Reshaping an antibody against a Streptomyces oxidoreductase

The target is a PPOX class F420-dependent oxidoreductase from an unclassified Streptomyces: MPSNDARTEVLALLGDHGRGGVLTLKKDGRPQVSTVDFAHDPATGRVRFSTTQDRAKVRNLRRDPRISLYVSRPDGGAYGVYEGTASLTPVAAAPDDASVEELVDLYRAVRGEHPDWDEYRRVMVEDGRLVVSFTIGHVYGWGGV

The starting binder is an antibody Fv: VH: EVQLVESGGGLVQPGGSLRLSCAASGFIFRTFQMHWVRQAPGKGLEWVGLILPPINVAIYDPKFQDRATISADNSKNTAYLQMNSLRAEDTAVYYCARGAGGGLDYWGQGTLVTVSS VL: DIQMTQSPSSLSASVGDRVTITCRASRDIRRSLNWYQQKPGKAPKVLIYYADKLEEGVPSRFSGSGSGTDYTLTISSLQPEDFATYYCLQSDDFPLTFGQGTKVEIK

Predicted structure:
Amino acid sequence: MPSNDARTEVLALLGDHGRGGVLTLKKDGRPQVSTVDFAHDPATGRVRFSTTQDRAKVRNLRRDPRISLYVSRPDGGAYGVYEGTASLTPVAAAPDDASVEELVDLYRAVRGEHPDWDEYRRVMVEDGRLVVSFTIGHVYGWGGV
Amino acid sequence: EVQLVESGGGLVQPGGSLRLSCAASGFIFRTFQMHWVRQAPGKGLEWVGLILPPINVAIYDPKFQDRATISADNSKNTAYLQMNSLRAEDTAVYYCARGAGGGLDYWGQGTLVTVSS
Amino acid sequence: DIQMTQSPSSLSASVGDRVTITCRASRDIRRSLNWYQQKPGKAPKVLIYYADKLEEGVPSRFSGSGSGTDYTLTISSLQPEDFATYYCLQSDDFPLTFGQGTKVEIK
Repeated sequence: MPSNDARTEVLALLGDHGRGGVLTLKKDGRPQVSTVDFAHDPATGRVRFSTTQDRAKVRNLRRDPRISLYVSRPDGGAYGVYEGTASLTPVAAAPDDASVEELVDLYRAVRGEHPDWDEYRRVMVEDGRLVVSFTIGHVYGWGGV
Repeated sequence: EVQLVESGGGLVQPGGSLRLSCAASGFIFRTFQMHWVRQAPGKGLEWVGLILPPINVAIYDPKFQDRATISADNSKNTAYLQMNSLRAEDTAVYYCARGAGGGLDYWGQGTLVTVSS
Repeated sequence: DIQMTQSPSSLSASVGDRVTITCRASRDIRRSLNWYQQKPGKAPKVLIYYADKLEEGVPSRFSGSGSGTDYTLTISSLQPEDFATYYCLQSDDFPLTFGQGTKVEIK
């Protein structure tokens, strides 16, 4: 584990939200990587992002919930890797279900207020969206000096 | 100054293999993505894949995944592209490019690979 | 994979003309769109990143715009050194995909 100072610097790269690469494990053990917009709660260490049920990352996580997030600073001078165990909400099935409430909260954390929440809720159900979350465990990276 | 220099191109036989190198300087190599992009004569640009050097994770266009290997050596600030089972359609200039949050910002000069008997 | 459809494939123009090149993505790419210029025998050179941000050192006659699926590169007053092939690139998700290119030729 990195020292507390190094861990703190690498965690600071996440901020409250951002964009990063999510790594999941394919059946053959090779990583599958896709880009996500994530929200991060520094107080709890929770990271969340949304995806649709038909994506490879969802199939991979249902089989093996180990997940990593890779984030680089926009100038490329620092990076962090944040490991955890994923939890998935049920697929959005109704505009007012708990999964859609989580999706609304996530959107707010990443993008702020949506101009039409009723339309957003319908689209989440139509797209078959869900939230993936994990609490950050092991962290490593380079803090950029 | 950021500099990327490809090498290892040349003439190869169908069915053969080659290994290209991309030597980097002027930046902290291990914090950037390193990409390979190719361009067949008279054709457009085609993304082959990338390496994330600090975690040794490579990502490929599916059409190359079975026969390409992208790797990096952080101690040498160098990325590599290995390609096997070469065919005539693999004839191209191969570029390496540096990636960050803003896309492919610096490119090497390219190295030509020619696949013919 | 995200399909990038670039238009036109080629165009002829005179020095001083306003030139517009478009890229359409098969889905929302969240402004993760770059524009590149390539002259014969040379590596591509980035002009615009993140849809509308001008790379340092690139002349201000180049501009980018767009969001969602539709993106545009504009050259406000074409200069002799601007005759080249232009490519868009989406970097929203893997694999990264280029448009097929637009060759800008002298009329």

The site spans strands carrying Arg19, Val33, Tyr70, Tyr79 and Trp142, and a loop from Pro74 to Ala78. Binder residues are marked heavy or light and numbered sequentially along each chain; unmarked residues are the target's. All structures and binding outcomes here are computed, not measured.

Round 1 changes heavy threonine 31 to isoleucine and light aspartate 92 to tyrosine. The threonine hydrogen-bonds to the Gly76 backbone, and the aspartate pairs with Arg19. Which better describes the predicted variant: a stronger binder than the start, or a weaker one? A much weaker one, with no reliable placement on the target. Losing either polar link could be responsible.

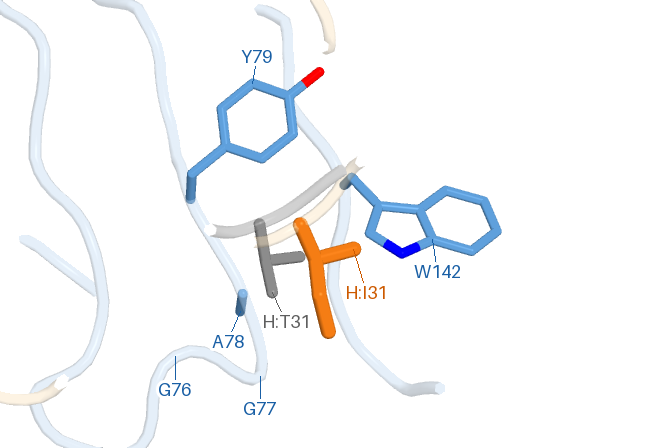
Heavy threonine 31 to isoleucine near Gly76 and Trp142, with the old side chain gray, the new one orange and target residues blue. The close-ups each come from a single predicted structure, whose polar contacts are dashed; the text counts only contacts that most of the models share.

Round 2 changes heavy arginine 30 to lysine, heavy alanine 100 to isoleucine, heavy glycine 101 to glutamine and light serine 32 to aspartate. The arginine rests on Trp142, the alanine and glycine graze the Pro74 loop, and the serine hydrogen-bonds to Arg19. How does this variant stack up against the start on predicted binding? Ahead of it. The lysine keeps Trp142, the isoleucine still only grazes the loop, the glutamine packs against Pro74, and the aspartate forms a salt bridge with Arg19. Added packing and charge pairing plausibly help, though no mutation is tested alone. All four carry forward as the current lead.

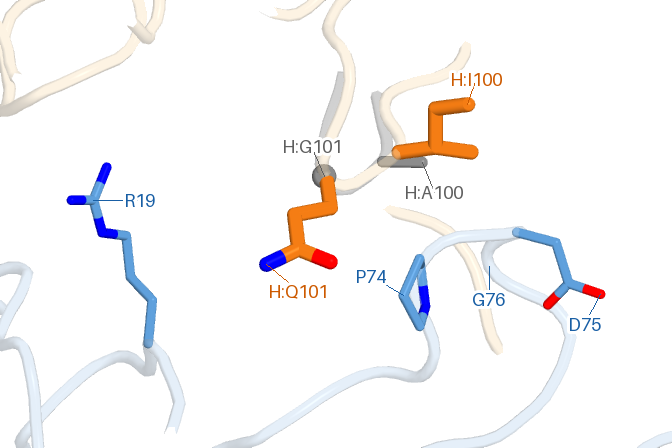
Heavy alanine 100 to isoleucine and glycine 101 to glutamine, with Pro74, Asp75 and Gly76.

Round 3 changes heavy proline 54, which lies against Tyr79, to glutamate, and heavy valine 57, against Pro31, to isoleucine. Weaker or stronger in the prediction? Far weaker, and the pose is uncertain. Proline's compact, rigid ring may suit the tyrosine better than a flexible acid does.

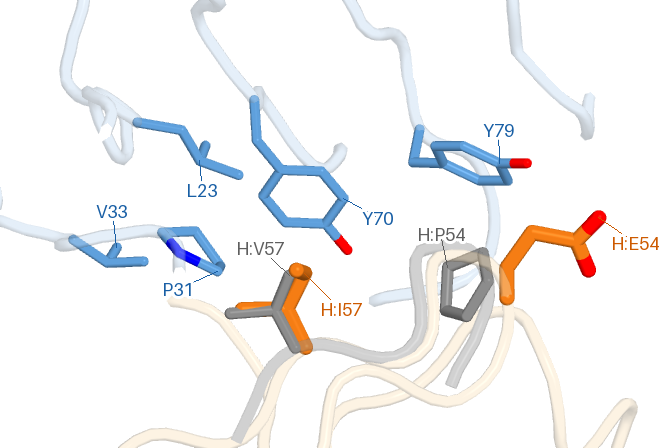
Heavy proline 54 to glutamate and valine 57 to isoleucine, with Pro31, Tyr70 and Tyr79.

Round 4 changes heavy phenylalanine 32 to glutamate, heavy proline 54 to asparagine, heavy isoleucine 100 to tryptophan and heavy glutamine 101 to tyrosine. The originals meet Gly76, Tyr79, the Pro74 loop and Pro74 itself, respectively. What does this do to modelled binding? It impairs it severely. No dependable complex emerges, perhaps because two nonpolar contacts turn polar.

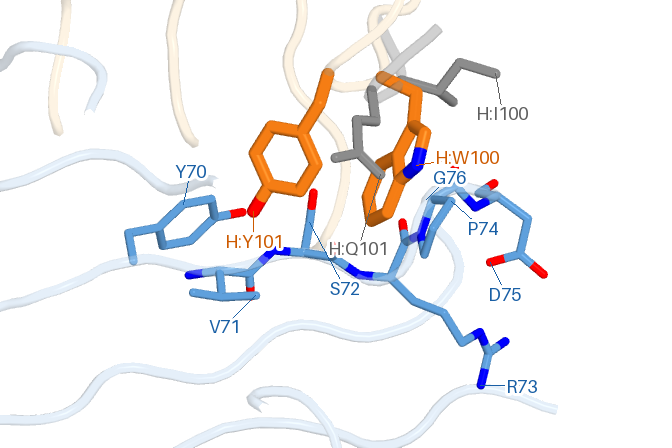
Heavy isoleucine 100 to tryptophan and glutamine 101 to tyrosine, laid onto the earlier pose near Pro74 and Asp75.

Round 5 changes heavy threonine 31 to histidine, heavy phenylalanine 32 to serine, heavy glutamine 101 to tyrosine and light aspartate 92 to asparagine. The first two hold Gly76, the glutamine meets Pro74, and the aspartate now only brushes Arg19 and Thr35. Is this likely to strengthen binding? No, it is predicted to weaken it greatly. The docking is unresolved, but disturbing both Gly76 contacts is a possible cause.

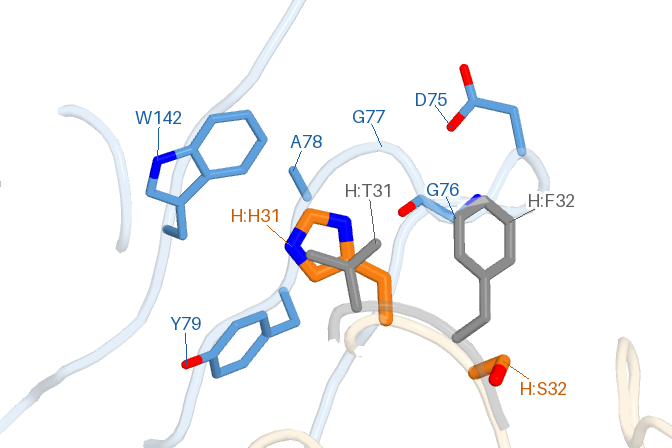
Heavy threonine 31 to histidine and phenylalanine 32 to serine, with Gly76, Gly77 and Trp142.

Round 6 changes heavy phenylalanine 32 to isoleucine, heavy isoleucine 55 to leucine, heavy isoleucine 100 to valine and light phenylalanine 94 to isoleucine. Heavy Phe32 covers Gly76, heavy Ile55 meets Tyr70 and Tyr140, heavy Ile100 skims the Pro74 loop, and light Phe94 skims Val33 and Thr35. Is the predicted binder stronger or weaker than the lead? Much weaker. The heavy positions keep their partners and heavy Leu55 adds Val81, while light Ile94 has no steady contact. Such small differences hardly explain so large a drop.

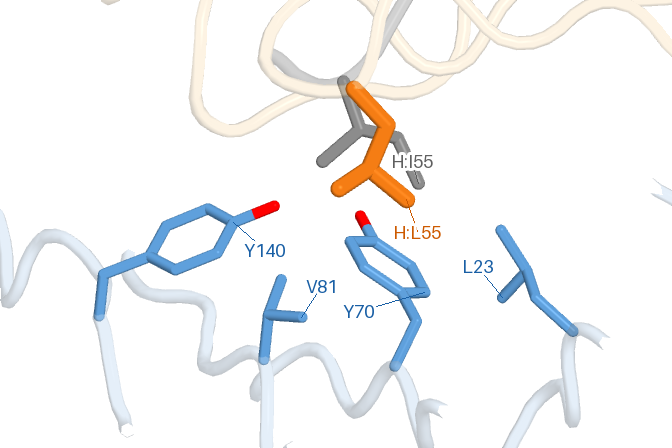
Heavy isoleucine 55 to leucine, with Leu23, Tyr70, Val81 and Tyr140.

Round 7 changes heavy isoleucine 28 to phenylalanine, heavy leucine 52 to methionine, heavy isoleucine 100 to phenylalanine and light aspartate 32 to glycine. The originals meet Trp142, Tyr70, the Pro74 loop and Arg19, respectively. How does predicted binding compare with the lead's? It falls far behind, with no settled pose. Glycine cannot make the Arg19 salt bridge, which may be part of the cost.

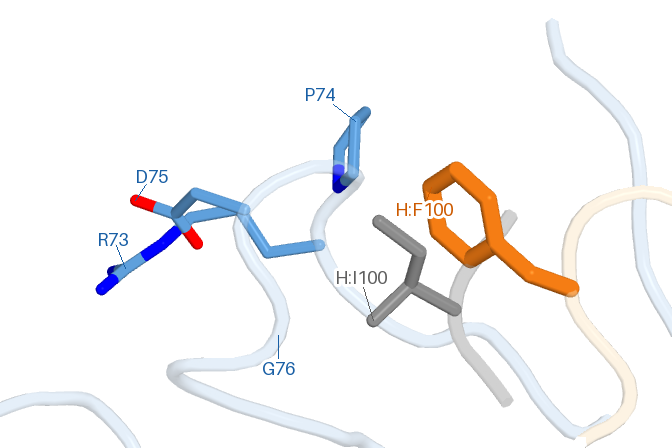
Heavy isoleucine 100 to phenylalanine, with Arg73 through Gly76.

Round 8 changes heavy isoleucine 100 to valine and heavy glutamine 101 to leucine, both by Pro74, plus light arginine 30 to tyrosine and light aspartate 93 to serine. The arginine pairs with Asp37 but sits near the like charges of Arg19 and Arg111; the aspartate brushes Ser34, Thr35 and Arg55. Weaker or stronger, as modelled? Far weaker, and not reliably docked. The Asp37 bridge may be worth more than relief from repulsion.

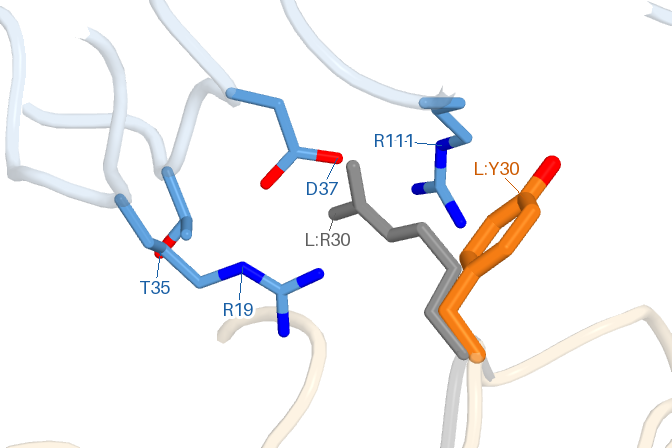
Light arginine 30 to tyrosine, laid onto the earlier pose near Arg19, Asp37 and Arg111.

Round 9 changes heavy isoleucine 28 to leucine, heavy phenylalanine 32 to tryptophan, light aspartate 32 to glutamate and light aspartate 93 to leucine. The first three meet Trp142, Gly76 and Arg19, and the fourth lies near Arg55. What happens to predicted binding? It suffers badly, and the placement is doubtful. Three mutations preserve chemical class, so exact shape may matter, or the lost charge near Arg55 may.

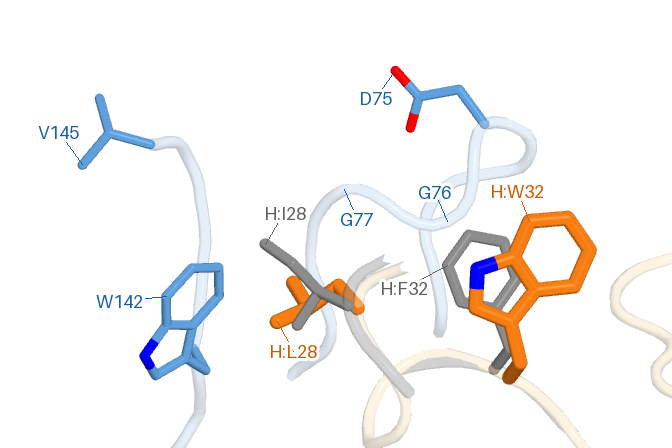
Heavy isoleucine 28 to leucine and phenylalanine 32 to tryptophan, with Gly76 and Trp142.

Round 10 changes heavy isoleucine 28 to leucine, heavy leucine 52 to histidine, light arginine 30 to lysine and light aspartate 93 to lysine. The originals sit by Trp142, Tyr70, Asp37 and Arg55, respectively. Is stronger binding likely? No, a steep loss is predicted, without a trustworthy pose. Removing the acid near Arg55 may hurt, and a positive charge there could add repulsion.

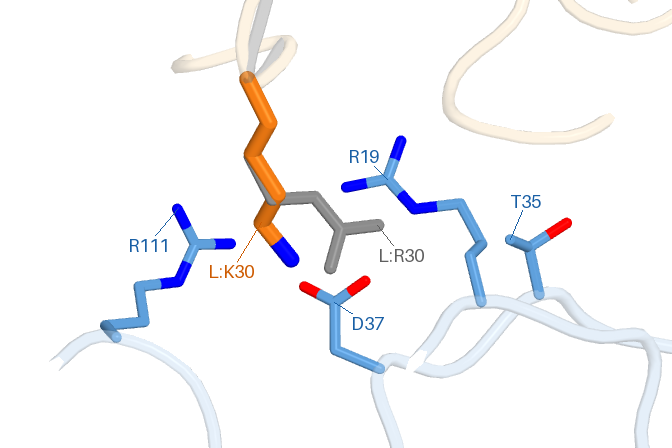
Light arginine 30 to lysine, laid onto the earlier pose near Arg19, Asp37 and Arg111.

Round 11 changes heavy leucine 52, against Tyr70, to serine, and heavy isoleucine 100, at the edge of the Pro74 loop, to histidine. Should we expect a stronger binder or a weaker one? A far weaker one, with an uncertain interface. A small polar serine probably cannot reproduce leucine's fit against the aromatic ring.

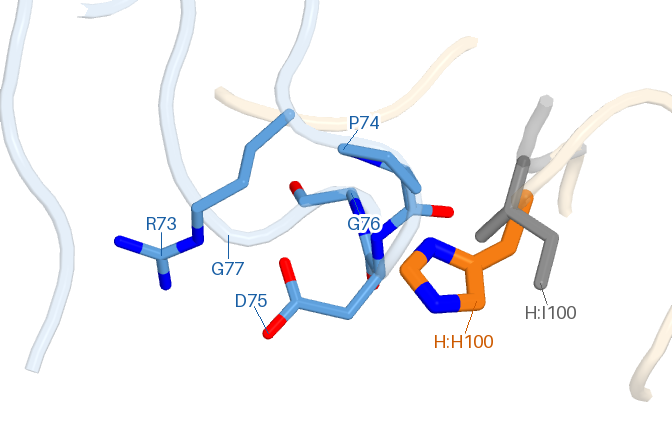
Heavy isoleucine 100 to histidine, laid onto the earlier pose near Pro74, Asp75 and Gly76.

Round 12 changes heavy lysine 30, on Trp142, to leucine, and light aspartate 32, paired with Arg19, to leucine. Where does this variant stand on predicted binding? Far behind the lead, with no clear docking. Leucine offers Arg19 neither charge nor a hydrogen bond, though the heavy mutation could contribute too.

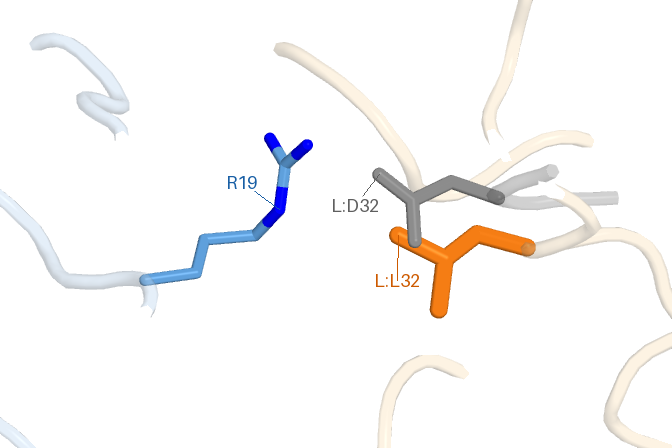
Light aspartate 32 to leucine, with Arg19.

Round 13 changes heavy leucine 52 to isoleucine, heavy proline 54 to leucine, heavy isoleucine 59 to histidine and heavy isoleucine 100 to valine. The originals touch Tyr70, Tyr79, Val33 and, lightly, the Pro74 loop. Weaker or stronger by prediction? Much weaker, and the complex is poorly defined. Three replacements stay nonpolar, hinting that shape matters too, although the histidine alone might be the problem.

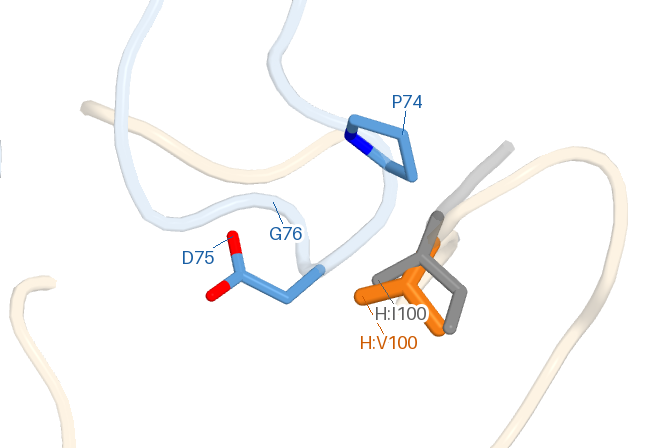
Heavy isoleucine 100 to valine, laid onto the earlier pose near Pro74, Asp75 and Gly76.

Round 14 changes heavy threonine 31 to phenylalanine and heavy isoleucine 100 to glycine. Besides bonding to Gly76, the threonine nestles against Gly77, Tyr79 and Trp142; the isoleucine grazes the Pro74 loop. What is the computed effect on binding? A large loss, with no convincing pose. Like isoleucine and histidine earlier, phenylalanine is bulkier than threonine and lacks its hydroxyl, a plausible shared cause.

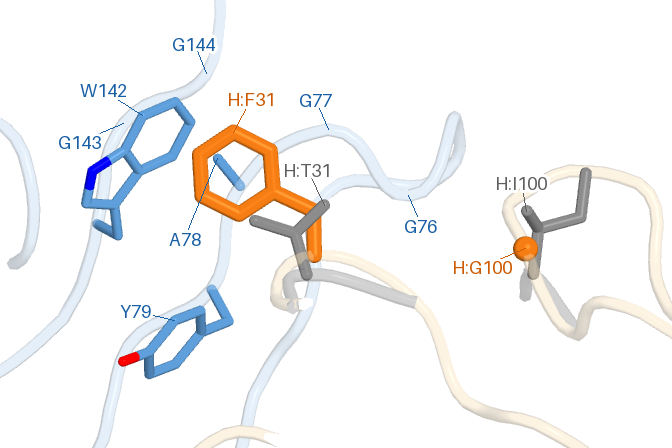
Heavy threonine 31 to phenylalanine and isoleucine 100 to glycine, laid onto the earlier pose near Gly76, Tyr79 and Trp142.

Round 15 changes heavy leucine 52 to alanine, heavy proline 54 to tyrosine, light aspartate 92 to asparagine and light aspartate 93 to glutamate. The heavy pair meets Tyr70 and Tyr79, while the light pair brushes Thr35 and nearby arginines. Is this likely to strengthen binding? No, it is predicted to weaken it sharply. The pose is unreliable, possibly because both tyrosine contacts are reshaped at once.

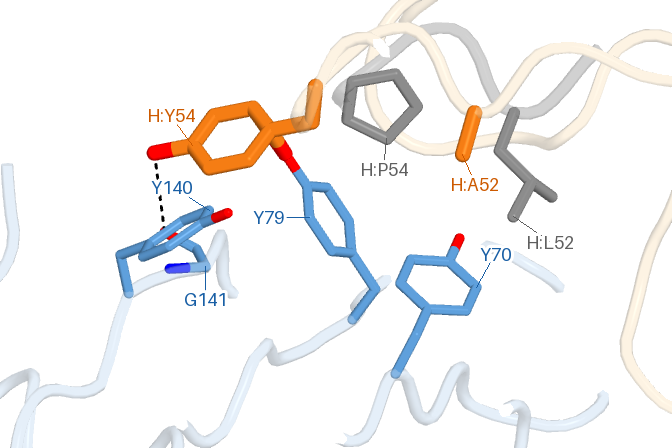
Heavy leucine 52 to alanine and proline 54 to tyrosine, with Tyr70, Tyr79 and Tyr140.

Round 16 changes heavy phenylalanine 32, on Gly76, to leucine, and heavy leucine 52, on Tyr70, to alanine. Which fits the prediction, a stronger binder or a weaker one? A much weaker one, lacking a dependable pose. Replacements of various sizes fare poorly at both positions, suggesting a need for the original shapes.

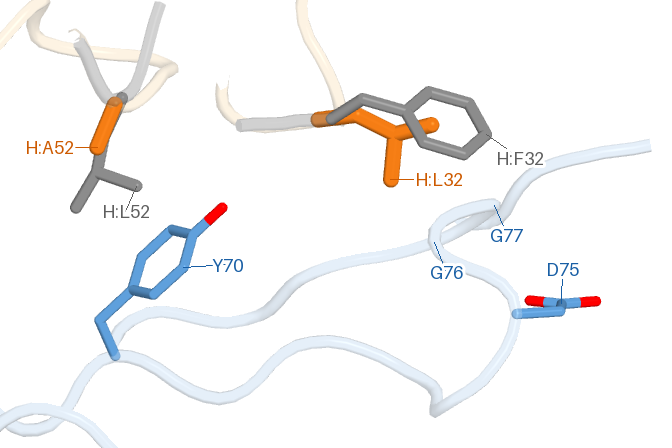
Heavy phenylalanine 32 to leucine and leucine 52 to alanine, laid onto the earlier pose near Tyr70 and Gly76.

Round 17 changes heavy proline 53 to valine and heavy glycine 102 to tyrosine. Neither original touches the target steadily. How does this variant stack up against the current lead on predicted binding? Ahead of it, so both mutations are kept. The valine still makes no steady contact, but the tyrosine packs against Pro74, and heavy Ile55 gains Leu23. Aromatic rings pair well with proline, making the tyrosine a plausible contributor, though the valine could act by reshaping its loop.

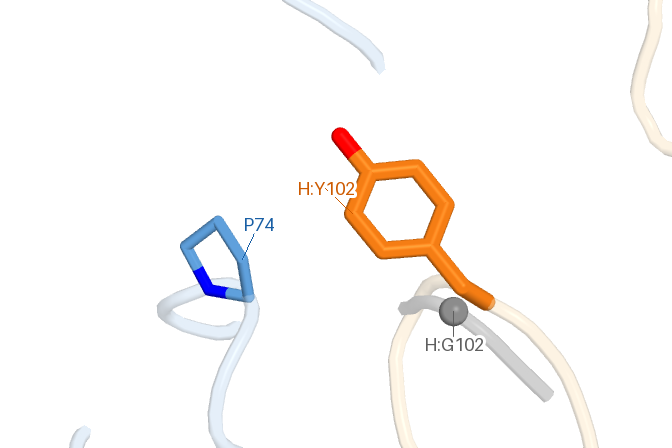
Heavy glycine 102 to tyrosine, with Pro74.

The best design combines rounds 2 and 17. It is predicted to bind far better than the start, through a confidently modelled interface: VH: EVQLVESGGGLVQPGGSLRLSCAASGFIFKTFQMHWVRQAPGKGLEWVGLILVPINVAIYDPKFQDRATISADNSKNTAYLQMNSLRAEDTAVYYCARGIQYGLDYWGQGTLVTVSS VL: DIQMTQSPSSLSASVGDRVTITCRASRDIRRDLNWYQQKPGKAPKVLIYYADKLEEGVPSRFSGSGSGTDYTLTISSLQPEDFATYYCLQSDDFPLTFGQGTKVEIK

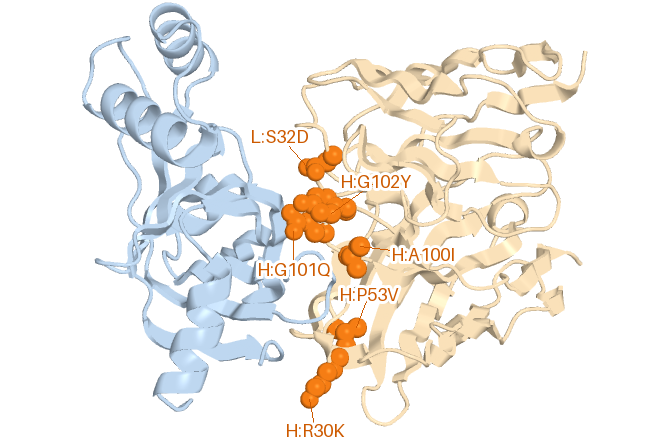
The final complex, with the target pale blue, the binder pale orange and side chains that differ from the start as orange spheres.

The predictions favor close nonpolar packing from the heavy chain: heavy Leu52, Pro54 and Ile55 on the patch of Tyr70, Tyr79 and Tyr140, heavy Val57 on Pro31, and heavy Ile59, joined by light Phe94, on Val33. Heavy Ile28 and Lys30 cover Trp142. The target's loop appears to want a small hydrogen-bonding threonine at heavy 31, phenylalanine at heavy 32, and side chains that reach Asp75 and Pro74, here heavy Ile100, Gln101 and Tyr102.

From the light chain, the predictions favor complementary charge: aspartates at light 32 and 92 for Arg19, aspartate at light 93 for Arg55, and arginine at light 30 for Asp37. They disfavor removing these charges, enlarging heavy 31, or reshaping heavy 32, 52 and 54, while the predicted gains come in rounds that put larger side chains beside Pro74 in place of glycine. Every round combines mutations, so each single-position preference remains an inference.